# Substitutions in a minibinder against a Ciona Rieske domain-containing protein

The starting design is a 66-residue helical minibinder that lays its first and third helices against a Rieske domain-containing protein from Ciona.

Target sequence: MSQDHDRRLLDAGKKNLNQTQMKPKVWQFIGFKSIIETAMCQRVYASTCKKEDVALFFVRNKFYAINATCPHVGGPLDTIVDMEDLLRREVPHVICPWHHYVYNLETGIAEEGLKAEIYNVKVEEEKVYILHHAKLSLKPFETEI

Starting design: SQPEIIRHVYQRLQRRLAGASPADQAEFRRAYEELLRAFRSGAISAHEVLRRLRRLKRRLERRERQ

Modelled complex:
């Protein structure tokens, strides 16, 4: 009883905050594997804002998706600073080119308490999806001009 | 600036080696000083300084575990 009421109260409050700032995540189609896997690293654009863009990596036949904005001071995580650092560890890591914080691509964890959001990726019938609350595209979303 | 970024990263890596032997800490400091001089002279890029520092730190960490 109290757990259900607490959950519903928490869910309602959480939904109110989420509905003003966050939406539920759904599988967003981003493209075909045969095209996407040709790049080891690329930016996937979010329909909402640049801070929700995703850095998509393809390493040793597996996709990894991390927020493209470094949580330190906003450097771009959609780059390969050093191929050896990307490939040397069993779990690949990305390095922010600004201050060289190193992020585990499975957990998003770096030193000094920094953590970047990790997104689930799936491939079904040659189609690649990322679990994200915004629509995603391999091309920037157009703005009104 | 690039020198400020190099110093920042060096200090961060140095803290990760705080438990290492005095000899290993001295080796890391000497490497930093040499790499910084090479950067200032234009012989290597800031990226190469930081790459070599990261690799040296990893080598020293492995040696400390042995």
């Amino acid at each position: 009883m109290s757990q259900d009421h607490d959950r519903r109260l928490l869910d309602a409050g959480k939904k109110n905050l989420n509905q003003t700032q966050m939406k539920p995540k759904v599988w967003q189609f981003i493209g075909f594997k045969s095209i996407i896997e040709t790049a080891m690293c690329q930016r996937v654009y979010a329909s909402t804002c640049k801070k929700e863009d995703v850095a998509l990596f393809f390493v040793r036949n597996k996709f990894y998706a991390i927020n493209a904005t470094c949580p330190h001071v906003g450097g771009p995580l959609d780059t390969i600073v050093d191929m050896e650092d990307l490939l040397r560890r069993e779990v690949p890591h990305v390095i922010c080119p600004w201050h060289h914080y190193v992020y585990n691509l499975e957990t998003g964890i770096a030193e000094e308490g920094l953590k970047a959001e990790i997104y689930n990726v799936k491939v079904e019938e040659e189609k690649v999806y990322i679990l994200h609350h915004a629509k995603l595209s391999l091309k920037p979303f157009e703005t009104e001009i | 600036s690039q020198p400020e970024i190099i110093r920042h990263v060096y200090q961060r890596l140095q803290r990760r080696l705080a438990g290492a032997s005095p000899a290993d800490q001295a080796e890391f400091r000497r490497a930093y000083e040499e790499l910084l001089r090479a950067f200032r002279s234009g012989a290597i890029s800031a990226h190469e300084v930081l790459r070599r520092l990261r690799r040296l730190k990893r080598r020293l960490e492995r040696r400390e575990r042995q």

On binder helix 1, H8 and V9 rest on target H99, while R12, R15 and R16 reach the target's acidic loop residues E111 and E112. On helix 3, L50 lies against target H100, and R51, R54, R55 and R58 face a second acidic patch formed by D82, E84 and D85.

All structures, and all judgments of stronger or weaker binding, are computed rather than measured. Each trial makes substitutions in the template, meaning the best binder so far, and is compared with it.

## Trial 1: R51Q and R54Q

Applied to the template, R51Q with R54Q is predicted to strongly disfavor binding. On helix 3, R51 forms salt bridges with target D82 and E84, and R54 with D82 and D85. R54 also contacts target I95 and hydrogen-bonds to H100. Glutamine is polar but neutral, so lost charge pairing is a likely cause, although the variant cannot be placed reliably enough to read new contacts.

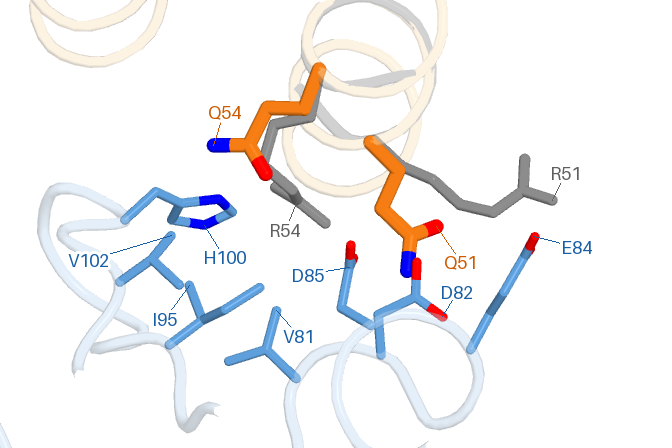
R51Q and R54Q near target D82, E84, D85 and H100, with old side chains gray, new ones orange and target residues blue. Here and below, any dashes link polar atoms that lie close in one sampled model; some don't hold up in repeat predictions, and the text doesn't count them.

## Trial 2: H8F and R16A

Following H8F and R16A, the design is expected to bind much more weakly. Phenylalanine replaces the polar ring resting on target H99 with a nonpolar one, and alanine cannot keep R16's salt bridge to target E111. Either change to helix 1 could be responsible.

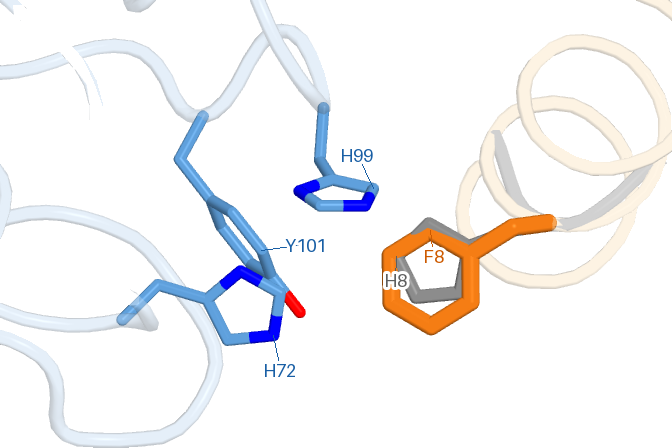
H8F beside target H72, H99 and Y101.

## Trial 3: I5Q and R51Y

According to the prediction, the I5Q/R51Y variant binds far worse than the template. Binder I5 only grazes target W98 and H99, whereas R51 pairs with D82 and E84. An uncharged ring facing those acids is the more obvious suspect, but its effect is not isolated.

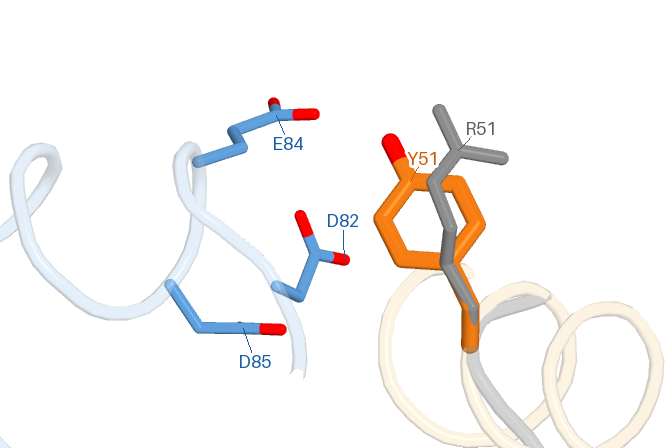
R51Y beside target D82, E84 and D85.

## Trial 4: H8R and R55N

Together, H8R and R55N sharply disfavor modelled binding. A long, charged side chain replaces the ring against target H99, while short, neutral asparagine gives up R55's salt bridges to target D82 and E84. Net charge is about the same, which suggests that its placement matters.

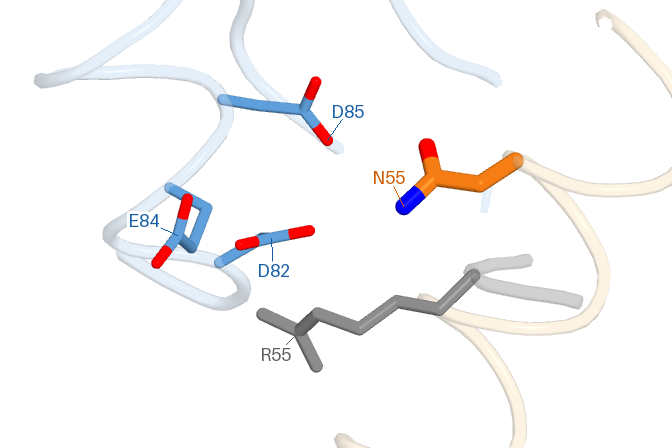
R55N facing target D82, E84 and D85.

## Trial 5: R12P and R65Q

After R12P and R65Q, predicted binding is much weaker. Binder R12 hydrogen-bonds to the backbone of target H99 and H100, lies against Y101, E111 and E112, and forms a salt bridge with E111. Proline cannot reproduce this network and tends to break helices. It probably matters more than the change at R65, which has no lasting target contact.

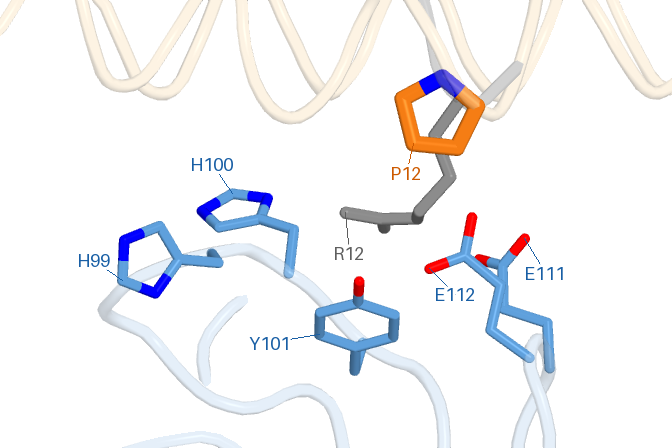
R12P among target H99, H100, Y101, E111 and E112.

## Trial 6: L50I and E61K

The L50I/E61K variant is predicted to bind better than the template. Isoleucine keeps leucine's contact with target H100, and position 61 makes no steady contact before or after. Elsewhere, binder V9 loses its contact with target H99, and R54 those with I95 and H100. The contacts do not explain the gain, though E61K may improve long-range attraction to the acidic site. Both substitutions enter the template.

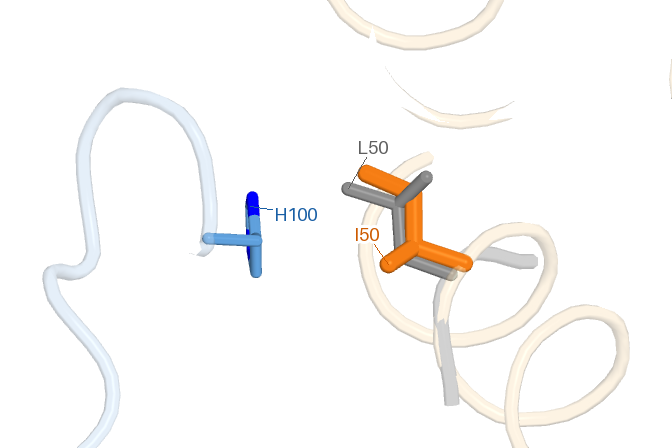
L50I against target H100.

## Trial 7: R16L and R59E

Applied to the new template, R16L with R59E heavily disfavors computed binding. Binder R16 now only brushes target E111, and R59 has no stable partner on the target, so direct contacts explain little. Reversing a charge on helix 3 may reduce attraction to the target's acids.

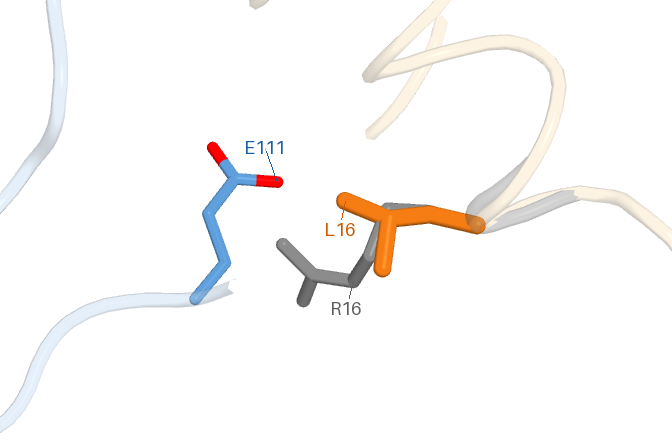
R16L near target E111.

## Trial 8: R15K and R16E

Following R15K and R16E, the design is expected to bind more weakly. Despite its positive charge, K15 does not keep the salt bridge to target E112, and E16 puts a negative charge near target E111. Binder R51 also loses its bridge to D82. Lost pairing and added repulsion plausibly both contribute.

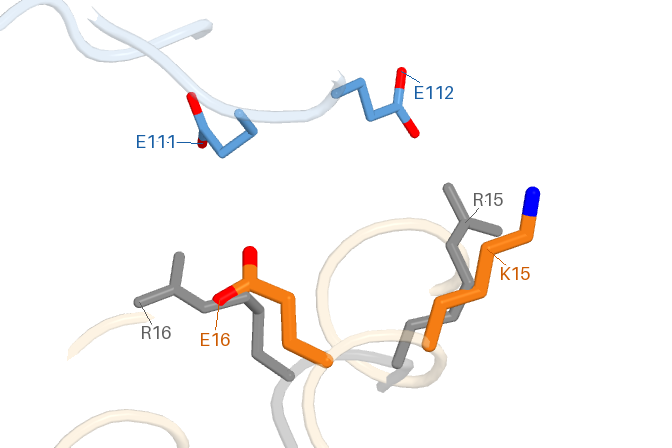
R15K and R16E near target E111 and E112.

## Trial 9: I50L and K57Y

According to the prediction, the I50L/K57Y variant binds far worse than the template. I50L restores the original residue facing target H100, while K57Y replaces a helix 3 lysine with no persistent target contact. The contacts leave the size of the drop unexplained, though lost charge or added bulk at position 57 could play a part.

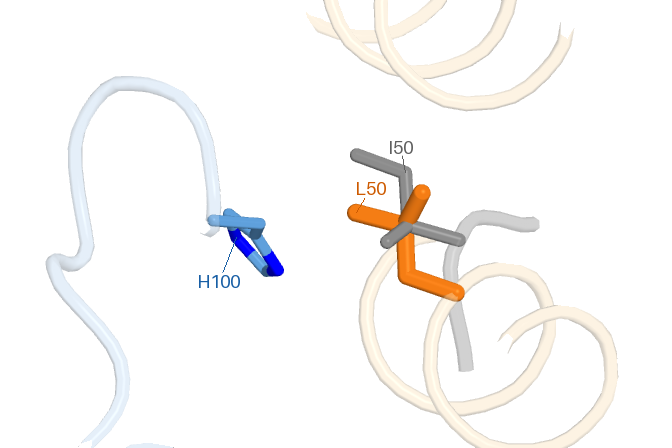
I50L beside target H100.

## Trial 10: R12W and R15S

Introducing R12W and R15S strongly disfavors predicted binding. Tryptophan offers a broad packing surface but is unlikely to match arginine's hydrogen bonds to the backbone of target H99 and H100. The pair also removes the charges that bridge to target E111 and E112, probably loosening helix 1.

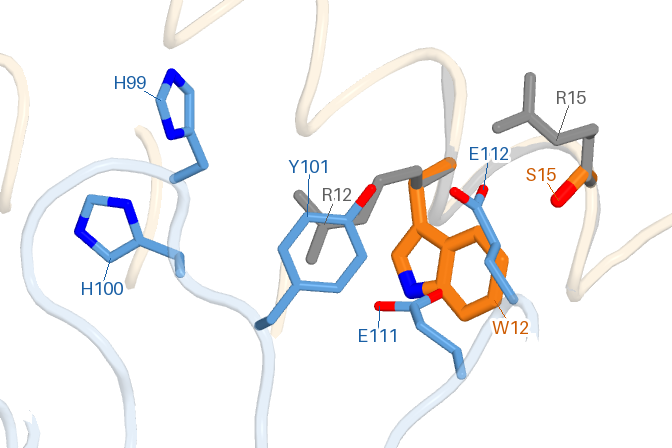
R12W and R15S near target H99, H100, Y101, E111 and E112.

## Trial 11: R15D and R54V

With R15D and R54V, modelled binding becomes much weaker. In the template, R15 pairs with target E112 and R54 with target D85. Aspartate may turn the first attraction into repulsion, and valine cannot supply the second.

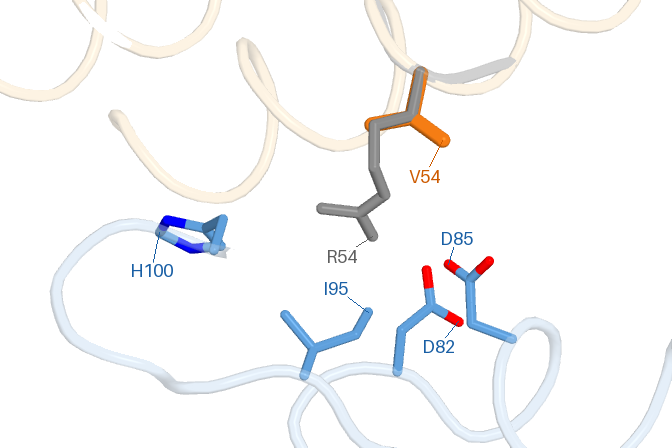
R54V near target D82, D85, I95 and H100.

## Trial 12: R54V and R55Y

The R54V/R55Y variant is computed to bind far worse than the template. Between them, these adjacent arginines bridge to target D82, E84 and D85. Their neutral replacements presumably leave that patch short of opposing charge.

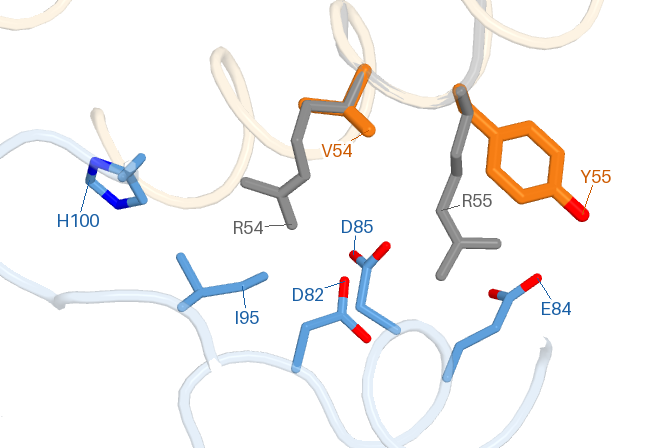
R54V and R55Y facing target D82, E84 and D85.

## Trial 13: H8W and R58E

Applied to the template, H8W with R58E is predicted to greatly disfavor binding. Tryptophan may crowd target H99. Binder R58 bridges to target E84 and D85 while lying against the like-charged R88. Glutamate could suit that arginine but would be expected to repel both acids.

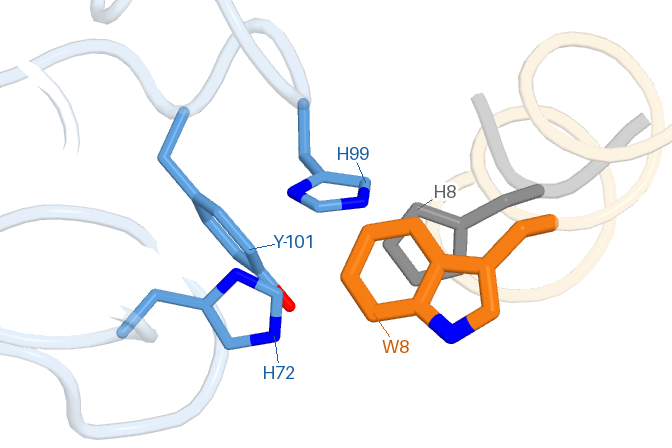
H8W beside target H72, H99 and Y101.

## Trial 14: R15T and I50Q

Following R15T and I50Q, predicted affinity falls steeply. Threonine cannot form R15's salt bridge to target E112, and glutamine puts a polar amide where I50 offers target H100 a nonpolar surface. The two effects cannot be separated.

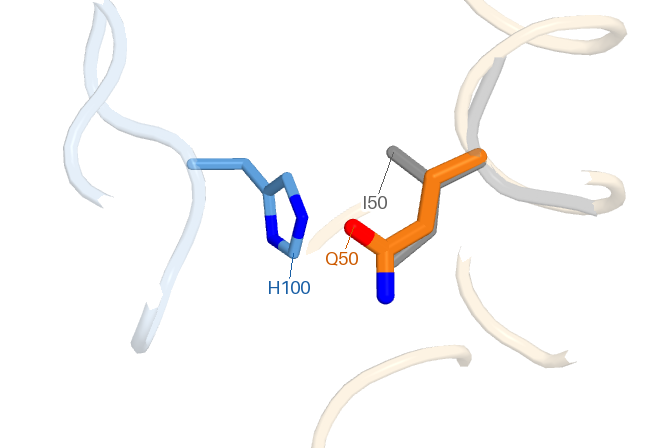
I50Q beside target H100.

## Trial 15: R16L and S41A

According to the prediction, the R16L/S41A variant binds far better than the template. Where R16 only skims target E111, L16 packs against both E111 and E112, presumably along their nonpolar stems. Position 41, on helix 2, has no steady target contact either way, though alanine may stabilize the helix.

Other contacts shift as well. Binder R12 moves its salt bridge from target E111 to E112, R15 loses its bridge to E112, and K57 gains one to E111. Binder H47 gains a hydrogen bond to the backbone of target V81, and R58 no longer sits close to target R88.

Trial 7 also contains R16L, so the contrast lies with R59E, S41A or both, and leucine's own contribution remains unresolved. R16L and S41A are both carried forward.

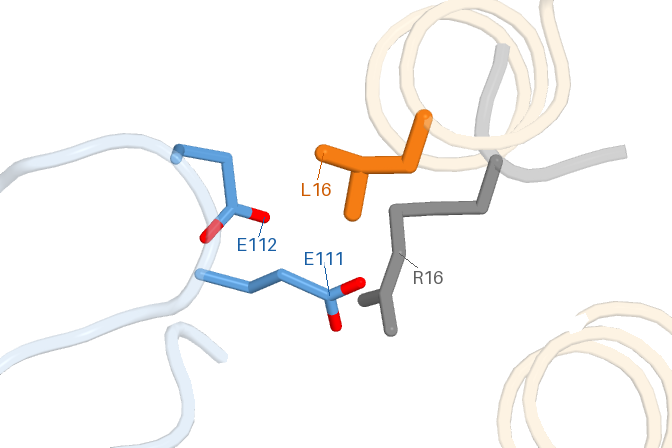
R16L near target E111 and E112.

## Trial 16: R12E and R58L

In this template, R12E with R58L strongly disfavors computed binding. Glutamate cannot donate R12's hydrogen bonds to the target backbone and probably repels target E112. Leucine might ease the repulsion between binder R58 and target R89, but it forfeits the salt bridge to D85.

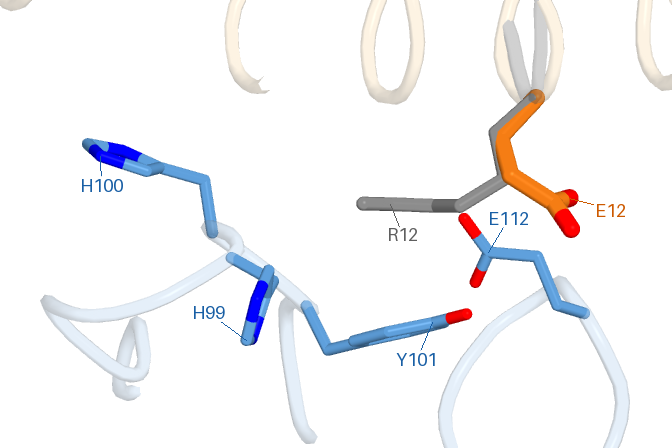
R12E among target H99, H100, Y101 and E112.

## Trial 17: R12E and R55I

After R12E and R55I, the design is expected to bind much more weakly. The same charge reversal now accompanies the loss of R55's bridges to target D82 and E84. R12E is a plausible shared cause, though each variant also removes an interface arginine from helix 3.

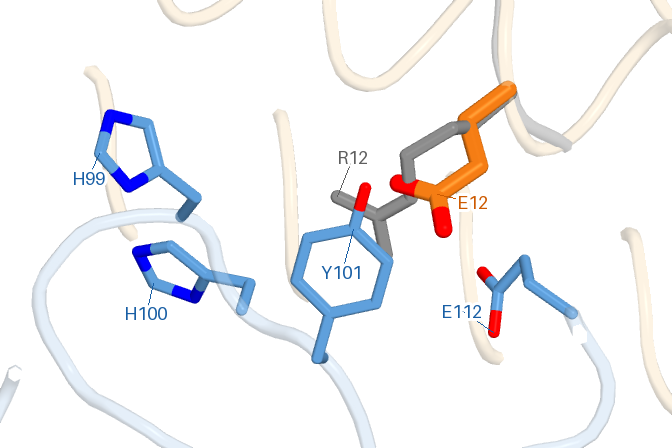
R12E beside target H99, H100, Y101 and E112.

## What the predictions favor

The best design carries R16L, S41A, L50I and E61K. It has a confidently modelled interface and is predicted to bind far better than the starting design.

Final design: SQPEIIRHVYQRLQRLLAGASPADQAEFRRAYEELLRAFRAGAISAHEVIRRLRRLKRRLKRRERQ

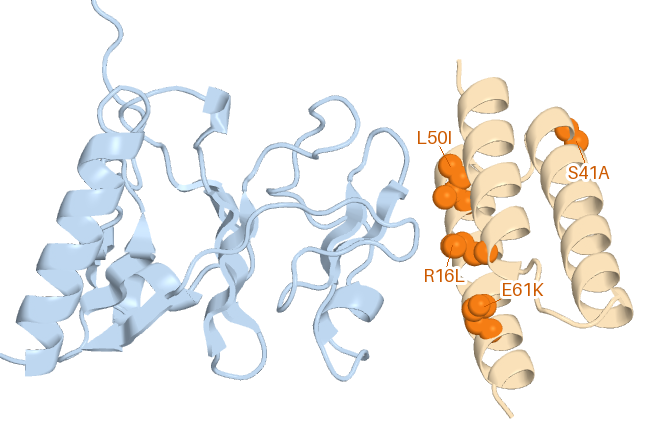
The final complex, with the target pale blue, the binder pale orange and side chains that differ from the start as orange spheres.

The predictions favor a positively charged helix 3, with R51, R54, R55 and R58 facing target D82, E84 and D85, and K57 reaching target E111. On the same helix, nonpolar I50 covers target H100 and H47 hydrogen-bonds to the backbone of target V81. On helix 1, they favor histidine at position 8 against target H99, and arginine at position 12 to combine backbone hydrogen bonds with charge pairing. Leucine at position 16 can pack against target E111 and E112.

Because substitutions come in pairs, these individual preferences are inferences. The predictions argue against neutralizing the arginines at 12, 51, 54, 55 and 58, adding acidic residues near the target's acidic patches, placing larger side chains at position 8, or making position 50 polar.